Designing a nanobody against the methyltransferase RsmD

The target is the 16S rRNA (guanine(966)-N(2))-methyltransferase RsmD from Candidatus Manganitrophaceae: MRIVSGALKGRKLYAPPGLDVRPTSNKVKQALFNILSDRIQEASFLDLYAGIGSVGIEALSRGAGEVTFIEKSKRHIQYLKKNLSIASFDDHFRILCMEAVQFLRKKEAARPFDFVFVDPPYEGEEIEKTLPLLGEGDMIADNGWVIVQHFHKKVFSEAFGRLHFLKKYKYGETILSFYGKS

The starting nanobody, numbered sequentially along its chain: QVQLVESGGGLVQAGGSLRLSCAASRRIKNSYTMAWFRQAPGKEREFVAKIRWSRGTTTYGDSVKGRFTISRDKGKNTVYLQMDSLKPEDTAVYYCAAGFGGLGYTSPRDYEYWGQGTQVTVSS

A model of the two together, with the target as the first chain:
Amino acid sequence: MRIVSGALKGRKLYAPPGLDVRPTSNKVKQALFNILSDRIQEASFLDLYAGIGSVGIEALSRGAGEVTFIEKSKRHIQYLKKNLSIASFDDHFRILCMEAVQFLRKKEAARPFDFVFVDPPYEGEEIEKTLPLLGEGDMIADNGWVIVQHFHKKVFSEAFGRLHFLKKYKYGETILSFYGKS
Amino acid sequence: QVQLVESGGGLVQAGGSLRLSCAASRRIKNSYTMAWFRQAPGKEREFVAKIRWSRGTTTYGDSVKGRFTISRDKGKNTVYLQMDSLKPEDTAVYYCAAGFGGLGYTSPRDYEYWGQGTQVTVSS
Repeated sequence: MRIVSGALKGRKLYAPPGLDVRPTSNKVKQALFNILSDRIQEASFLDLYAGIGSVGIEALSRGAGEVTFIEKSKRHIQYLKKNLSIASFDDHFRILCMEAVQFLRKKEAARPFDFVFVDPPYEGEEIEKTLPLLGEGDMIADNGWVIVQHFHKKVFSEAFGRLHFLKKYKYGETILSFYGKS
Repeated sequence: QVQLVESGGGLVQAGGSLRLSCAASRRIKNSYTMAWFRQAPGKEREFVAKIRWSRGTTTYGDSVKGRFTISRDKGKNTVYLQMDSLKPEDTAVYYCAAGFGGLGYTSPRDYEYWGQGTQVTVSS
């Protein structure tokens, strides 16, 4: 797996052996950041289920101002740290070892996120817990997007509190669904 | 695994000074932030100061700004807290902490390694 574009283009990412979950493909990652385009520049980006950091590190590489990585697995965090150690973005990221739902329930005196990426390993249960929390609070900037990567046969609500479905893009069996604030 | 050991605490009169040291058991890598927190009896841990290991950039809590100085010596693998113009309200157990990254890092939950603490008591 490699960084597709930006300051770290071509950089190989470390991953745990014996993967039982496919990481975000370079095709899907390229498509995501093509859609975000120059809006990623200086943006505040939340990688809510960070894993080894593939998506959040791509955001850093393409000029995101701030990336928050949320990941509950200490094993995955060791790879995330290793992948971030090959980059000079120390002041532009934070890593929190905690569950996504726990993070969303604790109010932070922090800048709202311009983008939130949601790609959990058990997509149905976690997405149904996290999207309502994102829709209830002030975590999302007024022009911000919540982007959900999910299996194409999964169906989710058109709205979660203040979040409303905007658009979706299909890439084989994978969908990127976009939600914004009304 | 990083072990952090604080030293330099003690009893001092108001207006006095102390210097705390925090020695790390392994070489601290450039992506780390080092910090001091303090905990007075019955209170939660309070952010005191942090320093980026790579660049030496510092940030201070409002209650200590202008009186305390955090610094590091990469060669000695050690972080220091110089505490000047001490007040009775500075009385606390002072903890050294280490966390990977640099954005924010003013909350205890941002830090994965902690020392056992050293007592600072400031008398009138």

All structures and changes in binding described here are predictions, not measurements.

The first candidate has threonine in place of the binder's Phe100, a CDR3 residue resting against target Lys81, Phe93 and Ile95. Is it a predicted downgrade from the starting design?

Result: Yes, a large one, and no reliable pose emerges. Threonine is probably too small and polar to cover this largely hydrophobic patch.

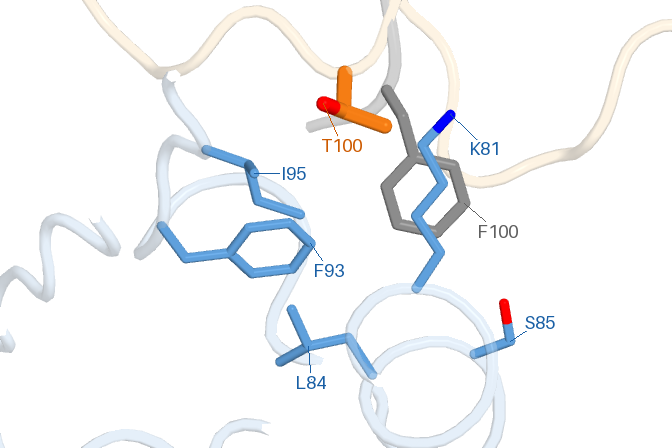
Threonine (orange) in place of Phe100 (gray), overlaid on the earlier pose near target Lys81, Phe93 and Ile95 (blue). Here and below, any dashes link polar atoms that lie close in one sampled model; the description keeps to bonds found in a majority of the models.

The binder's Asp110, in CDR3, only grazes target Arg94 and Leu96. With tyrosine there, is the nanobody expected to hold on as well as before?

Result: No, far less well, and its placement is uncertain. The aspartate's slight contacts do not explain so large a loss.

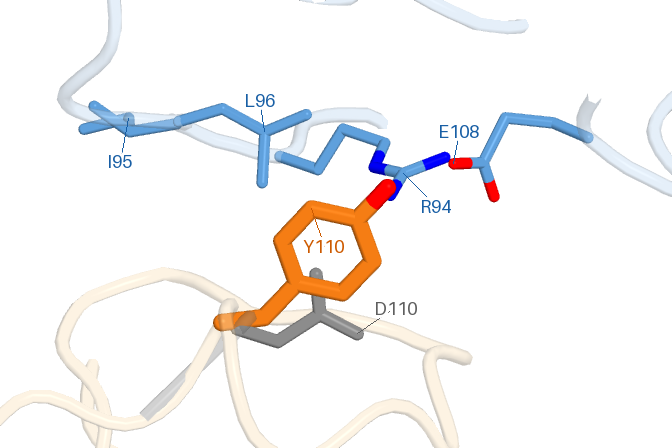
Tyrosine in place of Asp110, overlaid on the earlier pose near target Arg94 and Leu96.

Is threonine in place of the same Asp110 predicted to make a better binder?

Result: No, a far worse one, again with no dependable pose. Since both large and small replacements fare badly, the aspartate may help shape CDR3 or complement the charge of target Arg94.

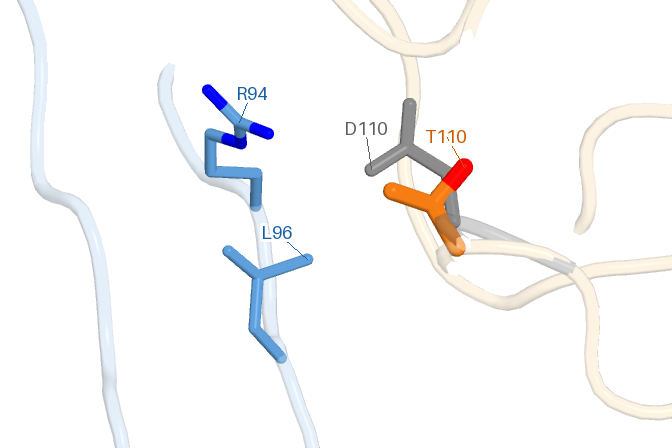
Threonine in place of Asp110, overlaid on the earlier pose beside target Arg94 and Leu96.

Next comes asparagine in place of the binder's Gly101, which lightly touches target Asp90 and Phe93 from CDR3. Should it be considered a predicted downgrade?

Result: Yes, a large one, with no trustworthy pose. The loop may need glycine's flexibility or lack room for a side chain.

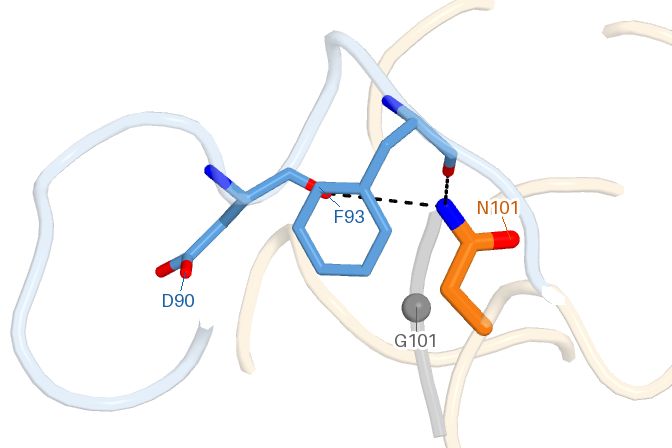
Asparagine in place of Gly101, with target Asp90 and Phe93.

This candidate has histidine in place of Asn30, a CDR1 residue grazing target Asp90, along with tyrosine in place of Phe100 and methionine in place of Gly101. Does the modelled grip hold up?

Result: No, it is far weaker, and the pose is unresolved. Losing Gly101 might suffice, but the three effects cannot be separated.

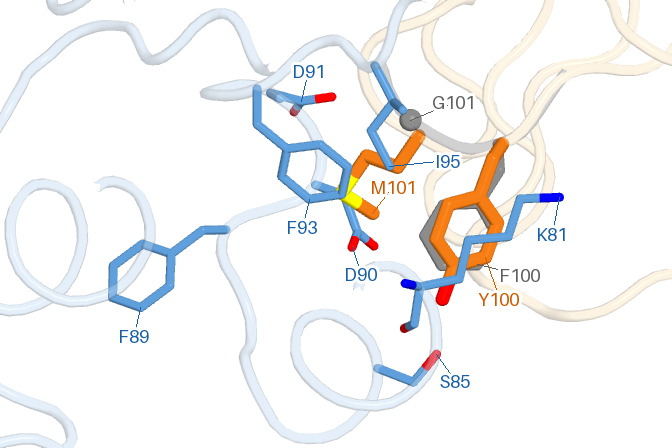
Tyrosine at 100 and methionine at 101, overlaid on the earlier pose near target Lys81, Asp90 and Phe93.

The binder's Tyr32, in CDR1, brushes target Lys81. Is a candidate with threonine there, glycine in place of Phe100 and tyrosine in place of Gly101 predicted to bind better?

Result: No, far worse, with no convincing pose. Moving the aromatic ring one position along does not preserve the fit in this combination, though no single mutation can be blamed.

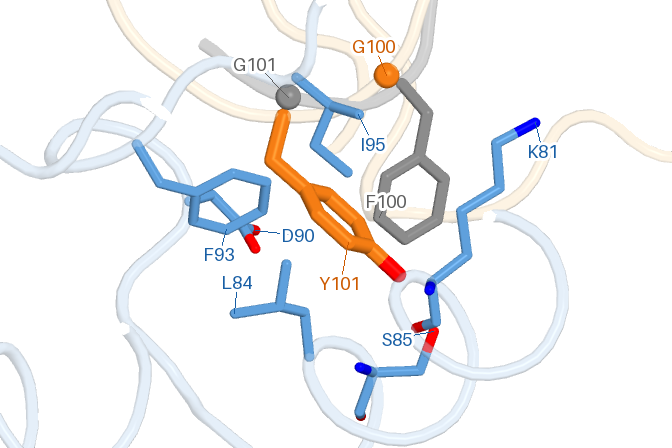
Glycine at 100 and tyrosine at 101, overlaid on the earlier pose near target Lys81, Phe93 and Ile95.

Now phenylalanine stands in place of Tyr32, and tyrosine in place of both Gly102 and Leu103. These two CDR3 residues form backbone-to-backbone hydrogen bonds with target Phe93, and Gly102 also with Asp90. Leu103 lies against target Glu66, His92, Phe93 and Arg94. Is this a predicted downgrade?

Result: Yes, a large one, without a reliable pose. Two added rings could obstruct the backbone pairing with the target's strand, although position 32 may also contribute.

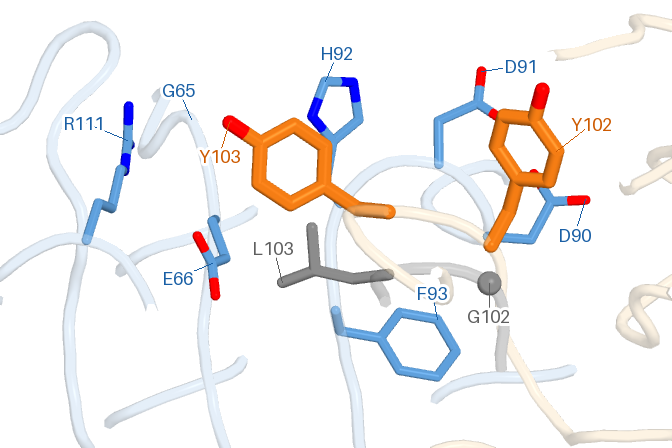
Tyrosines in place of Gly102 and Leu103, with target Glu66, Asp90, His92 and Phe93.

The binder's Arg52, in CDR2, forms salt bridges with Asp90 and Asp91 in a target loop. With glycine in its place, is the nanobody expected to hold on as well?

Result: Yes, and even better, so this becomes the current lead. Gly52 scarcely touches Asp90, but binder Ser31 trades its hydrogen bond to Asp90 for bonds to the backbone of target Leu84 and Ala87, and meets Phe93. CDR3 loses contact with target His92 and a bond to Ile95. Removing the long side chain plausibly lets the binder settle more favorably.

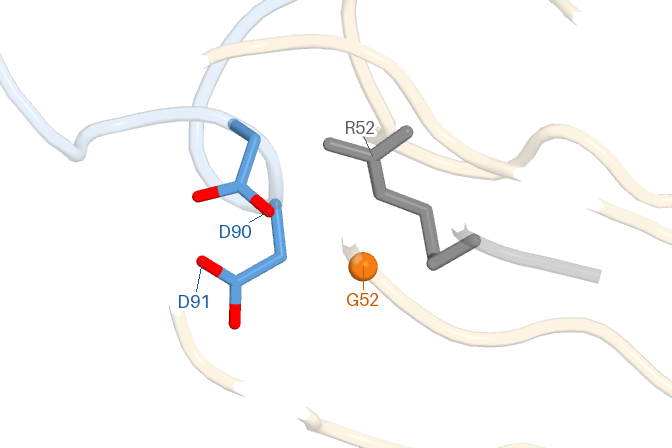
Glycine in place of Arg52, with target Asp90 and Asp91.

In the current lead, binder Leu103 rests on target Glu66, Phe93 and Arg94. Is methionine in its place predicted to bind better?

Result: No, worse. Methionine keeps those contacts and the backbone bond, and also reaches target His92. The contacts do not explain the loss, but leucine's branched shape may fit more snugly.

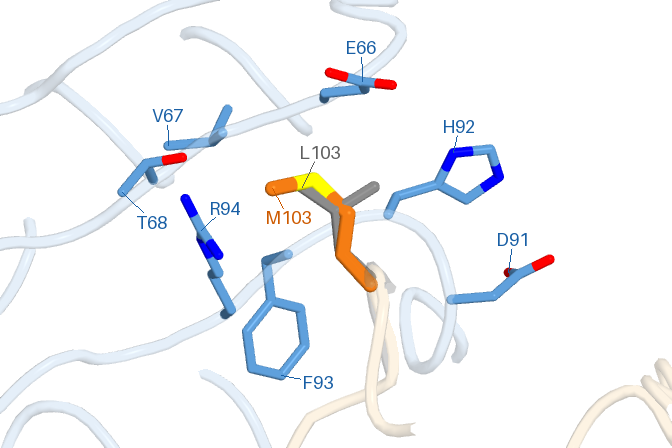
Methionine in place of Leu103, with target Glu66, His92, Phe93 and Arg94.

The next candidate has aspartate in place of Gly102, asparagine in place of Leu103 and leucine in place of Arg109. The first two positions pair with the target's backbone, while Arg109, also in CDR3, forms a salt bridge with target Glu108. Is this a predicted downgrade?

Result: Yes, a large one, with no settled pose. A negative charge near target Asp90 and the loss of leucine's hydrophobic packing are both possible causes.

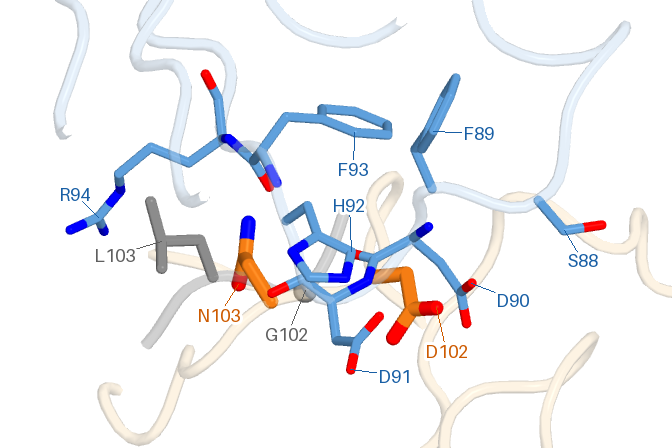
Aspartate at 102 and asparagine at 103, overlaid on the earlier pose near target Asp90, Phe93 and Arg94.

Consider serine in place of Asn30, glycine in place of Ser31 and lysine in place of Arg55. Asn30 skims target Ser85, Ala87 and Ser88, and Ser31 bonds to the backbone of Leu84 and Ala87. Arg55, in CDR2, touches target Ser88, forms a salt bridge with Asp91 and hydrogen-bonds to His92. Is the modelled hold as good as before?

Result: Yes, and better, and all three mutations enter the current lead. Ser30 hydrogen-bonds to target Ser85 and Ala87, while Gly31 merely grazes Phe93. Lys55 packs against and hydrogen-bonds to target Ser88 and Asp90. A closer fit to this loop may be responsible, but the credit belongs to the set.

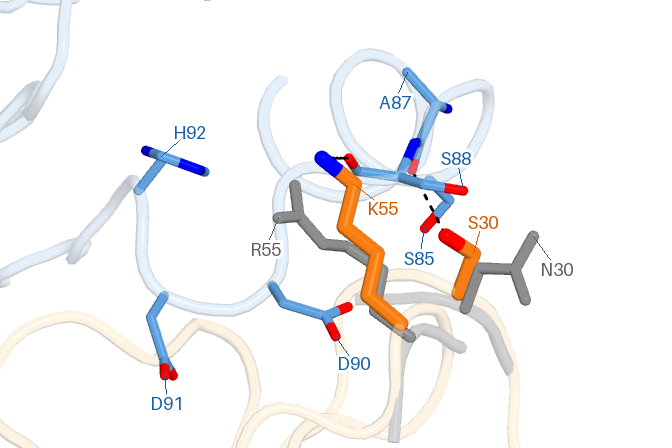
Serine in place of Asn30 and lysine in place of Arg55, with target Ser85, Ala87, Ser88 and Asp90.

The binder's Ser54, in CDR2, touches and hydrogen-bonds to target Ser88, and its backbone bonds to Asp90. Is phenylalanine in its place predicted to bind better?

Result: No, far worse. Phe54 makes only glancing contact with both. Binder Trp53 gains a backbone bond to Asp90, but Lys55 loses its hold there. The ring probably keeps CDR2 from lying close to the target's loop.

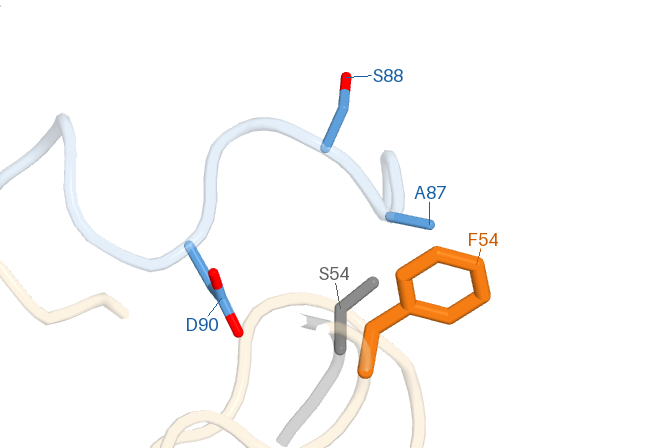
Phenylalanine in place of Ser54, with target Ala87, Ser88 and Asp90.

Another candidate combines threonine in place of Ser54, isoleucine in place of Arg109 and glycine in place of Lys50, a CDR2 residue with no steady target contact. Is it a predicted downgrade?

Result: Yes, a large one, and the pose is uncertain. Threonine might crowd the target's loop, or Lys50 might support the nanobody's own structure, but neither effect is isolated.

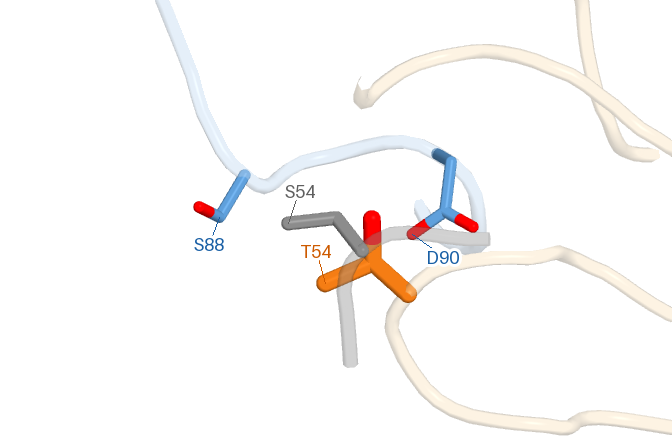
Threonine in place of Ser54, with target Ser88 and Asp90.

With proline in place of the binder's Gly31, which just reaches target Phe93, is the nanobody expected to hold on as well?

Result: No, less well. Proline packs against target Leu84, Ser85, Asp90 and Phe93, and some contacts form elsewhere, but binder Ser30 and Lys55 lose their backbone bonds to Ser85 and Asp90. Its rigid ring may shift the neighboring loops out of position.

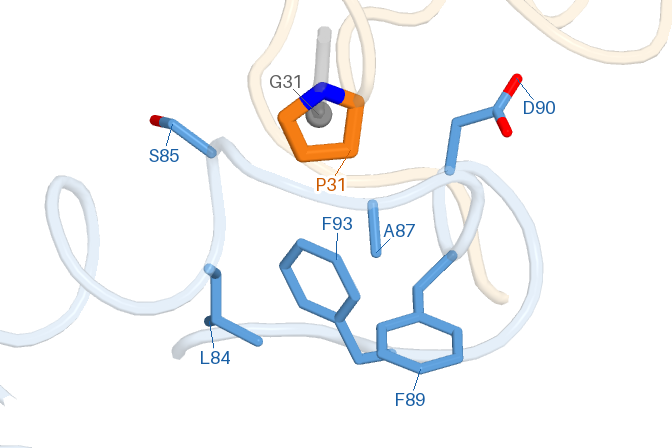
Proline in place of Gly31, with target Leu84, Ser85, Asp90 and Phe93.

Is glycine in place of the binder's Ser54, the partner of target Ser88 and Asp90, predicted to bind better?

Result: Yes, and it joins the current lead. Gly54 keeps the backbone bond to Asp90, which binder Thr57 now grips through both backbone and side chain. Hydrogen bonds to Ser88 are lost, as is the one from binder Gly102 to Asp90. With no side chain here, CDR2 can probably wrap more closely around the aspartate.

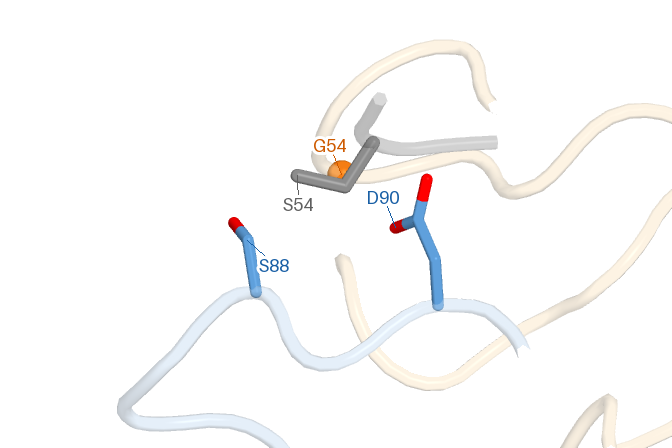
Glycine in place of Ser54, with target Ser88 and Asp90.

Leu103 of the binder still lies on target Glu66, Phe93 and Arg94. Is phenylalanine in its place a predicted downgrade?

Result: Yes. It touches the same residues and keeps the backbone bond, so the contacts offer no explanation. As with methionine, shape seems to matter beyond hydrophobicity.

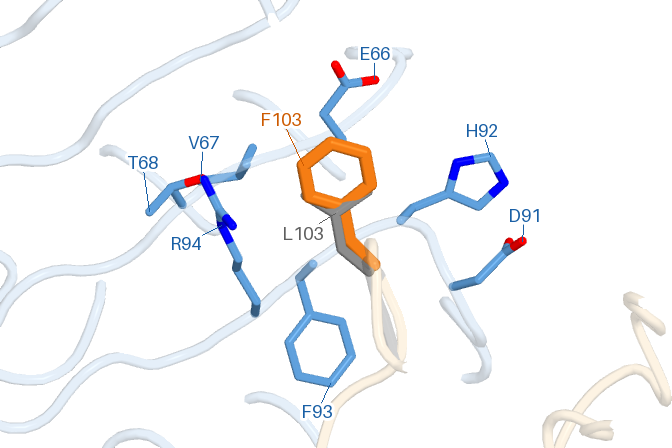
Phenylalanine in place of Leu103, with target Glu66, Phe93 and Arg94.

The following candidate restores arginine in place of Gly52, which only brushes target Asp90. Does the modelled grip hold up?

Result: No, it is far weaker. Arg52 and Lys55 both form salt bridges with target Asp91, and CDR3 regains contacts with Asp90 and His92. However, binder Ser30 loses its bond to Ala87, Gly54 its bond to Asp90, and Lys55 its packing on Ser88. Arginine's bulk apparently costs more than its charge repays.

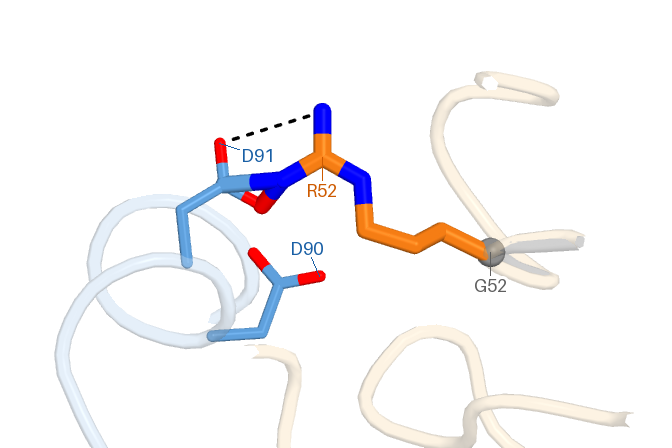
Arginine in place of Gly52, with the earlier binder overlaid on the new pose beside target Asp90 and Asp91.

Is glutamine in place of the binder's Arg109, the salt-bridge partner of target Glu108, predicted to bind better?

Result: No, about the same, so the current lead keeps arginine. Gln109 has no steady target contact, which suggests that the salt bridge contributes little.

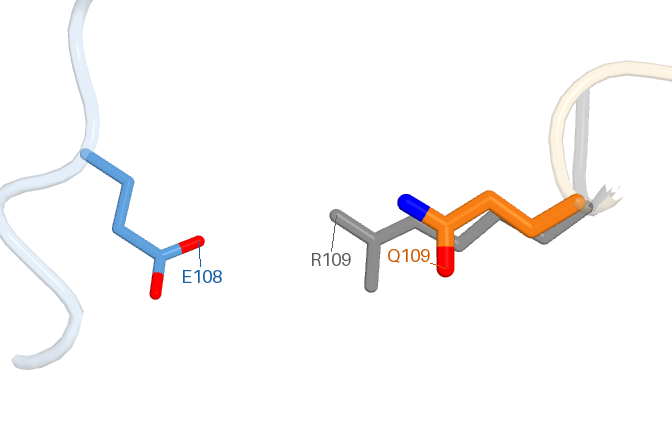
Glutamine in place of Arg109, with target Glu108.

The best design overall carries the new Ser30, Gly31, Gly52, Gly54 and Lys55. It has a confidently modelled interface and is predicted to bind far better than the start: QVQLVESGGGLVQAGGSLRLSCAASRRIKSGYTMAWFRQAPGKEREFVAKIGWGKGTTTYGDSVKGRFTISRDKGKNTVYLQMDSLKPEDTAVYYCAAGFGGLGYTSPRDYEYWGQGTQVTVSS

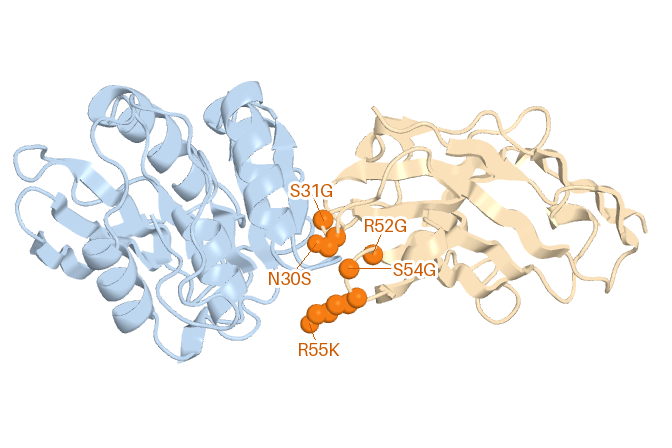
The final complex, with the target pale blue, the binder pale orange and the changed side chains as orange spheres.

The predictions favor a binder whose CDR3 hugs the target's strand around Phe93. This calls for phenylalanine at binder position 100 against target Lys81, Leu84, Phe93 and Ile95, glycines at 101 and 102, and leucine at 103, with the last two positions pairing with the backbone of Phe93. Asp110 is worth keeping despite its slight contact. Binder Tyr105 on target Arg94 and Glu112 paired with Lys81 persist but are untested, while Arg109 tolerates glutamine.

At the target's loop from Ala87 to Asp91, the predictions favor small, flexible residues. Glycines at binder positions 52 and 54 accompany a run of backbone hydrogen bonds from residues 54 to 57 to target Asp90, while binder Ser30 bonds to Ala87. They disfavor arginine at 52, a large ring at 54, proline at 31, and methionine or phenylalanine at 103, even where these add a salt bridge or extra contact.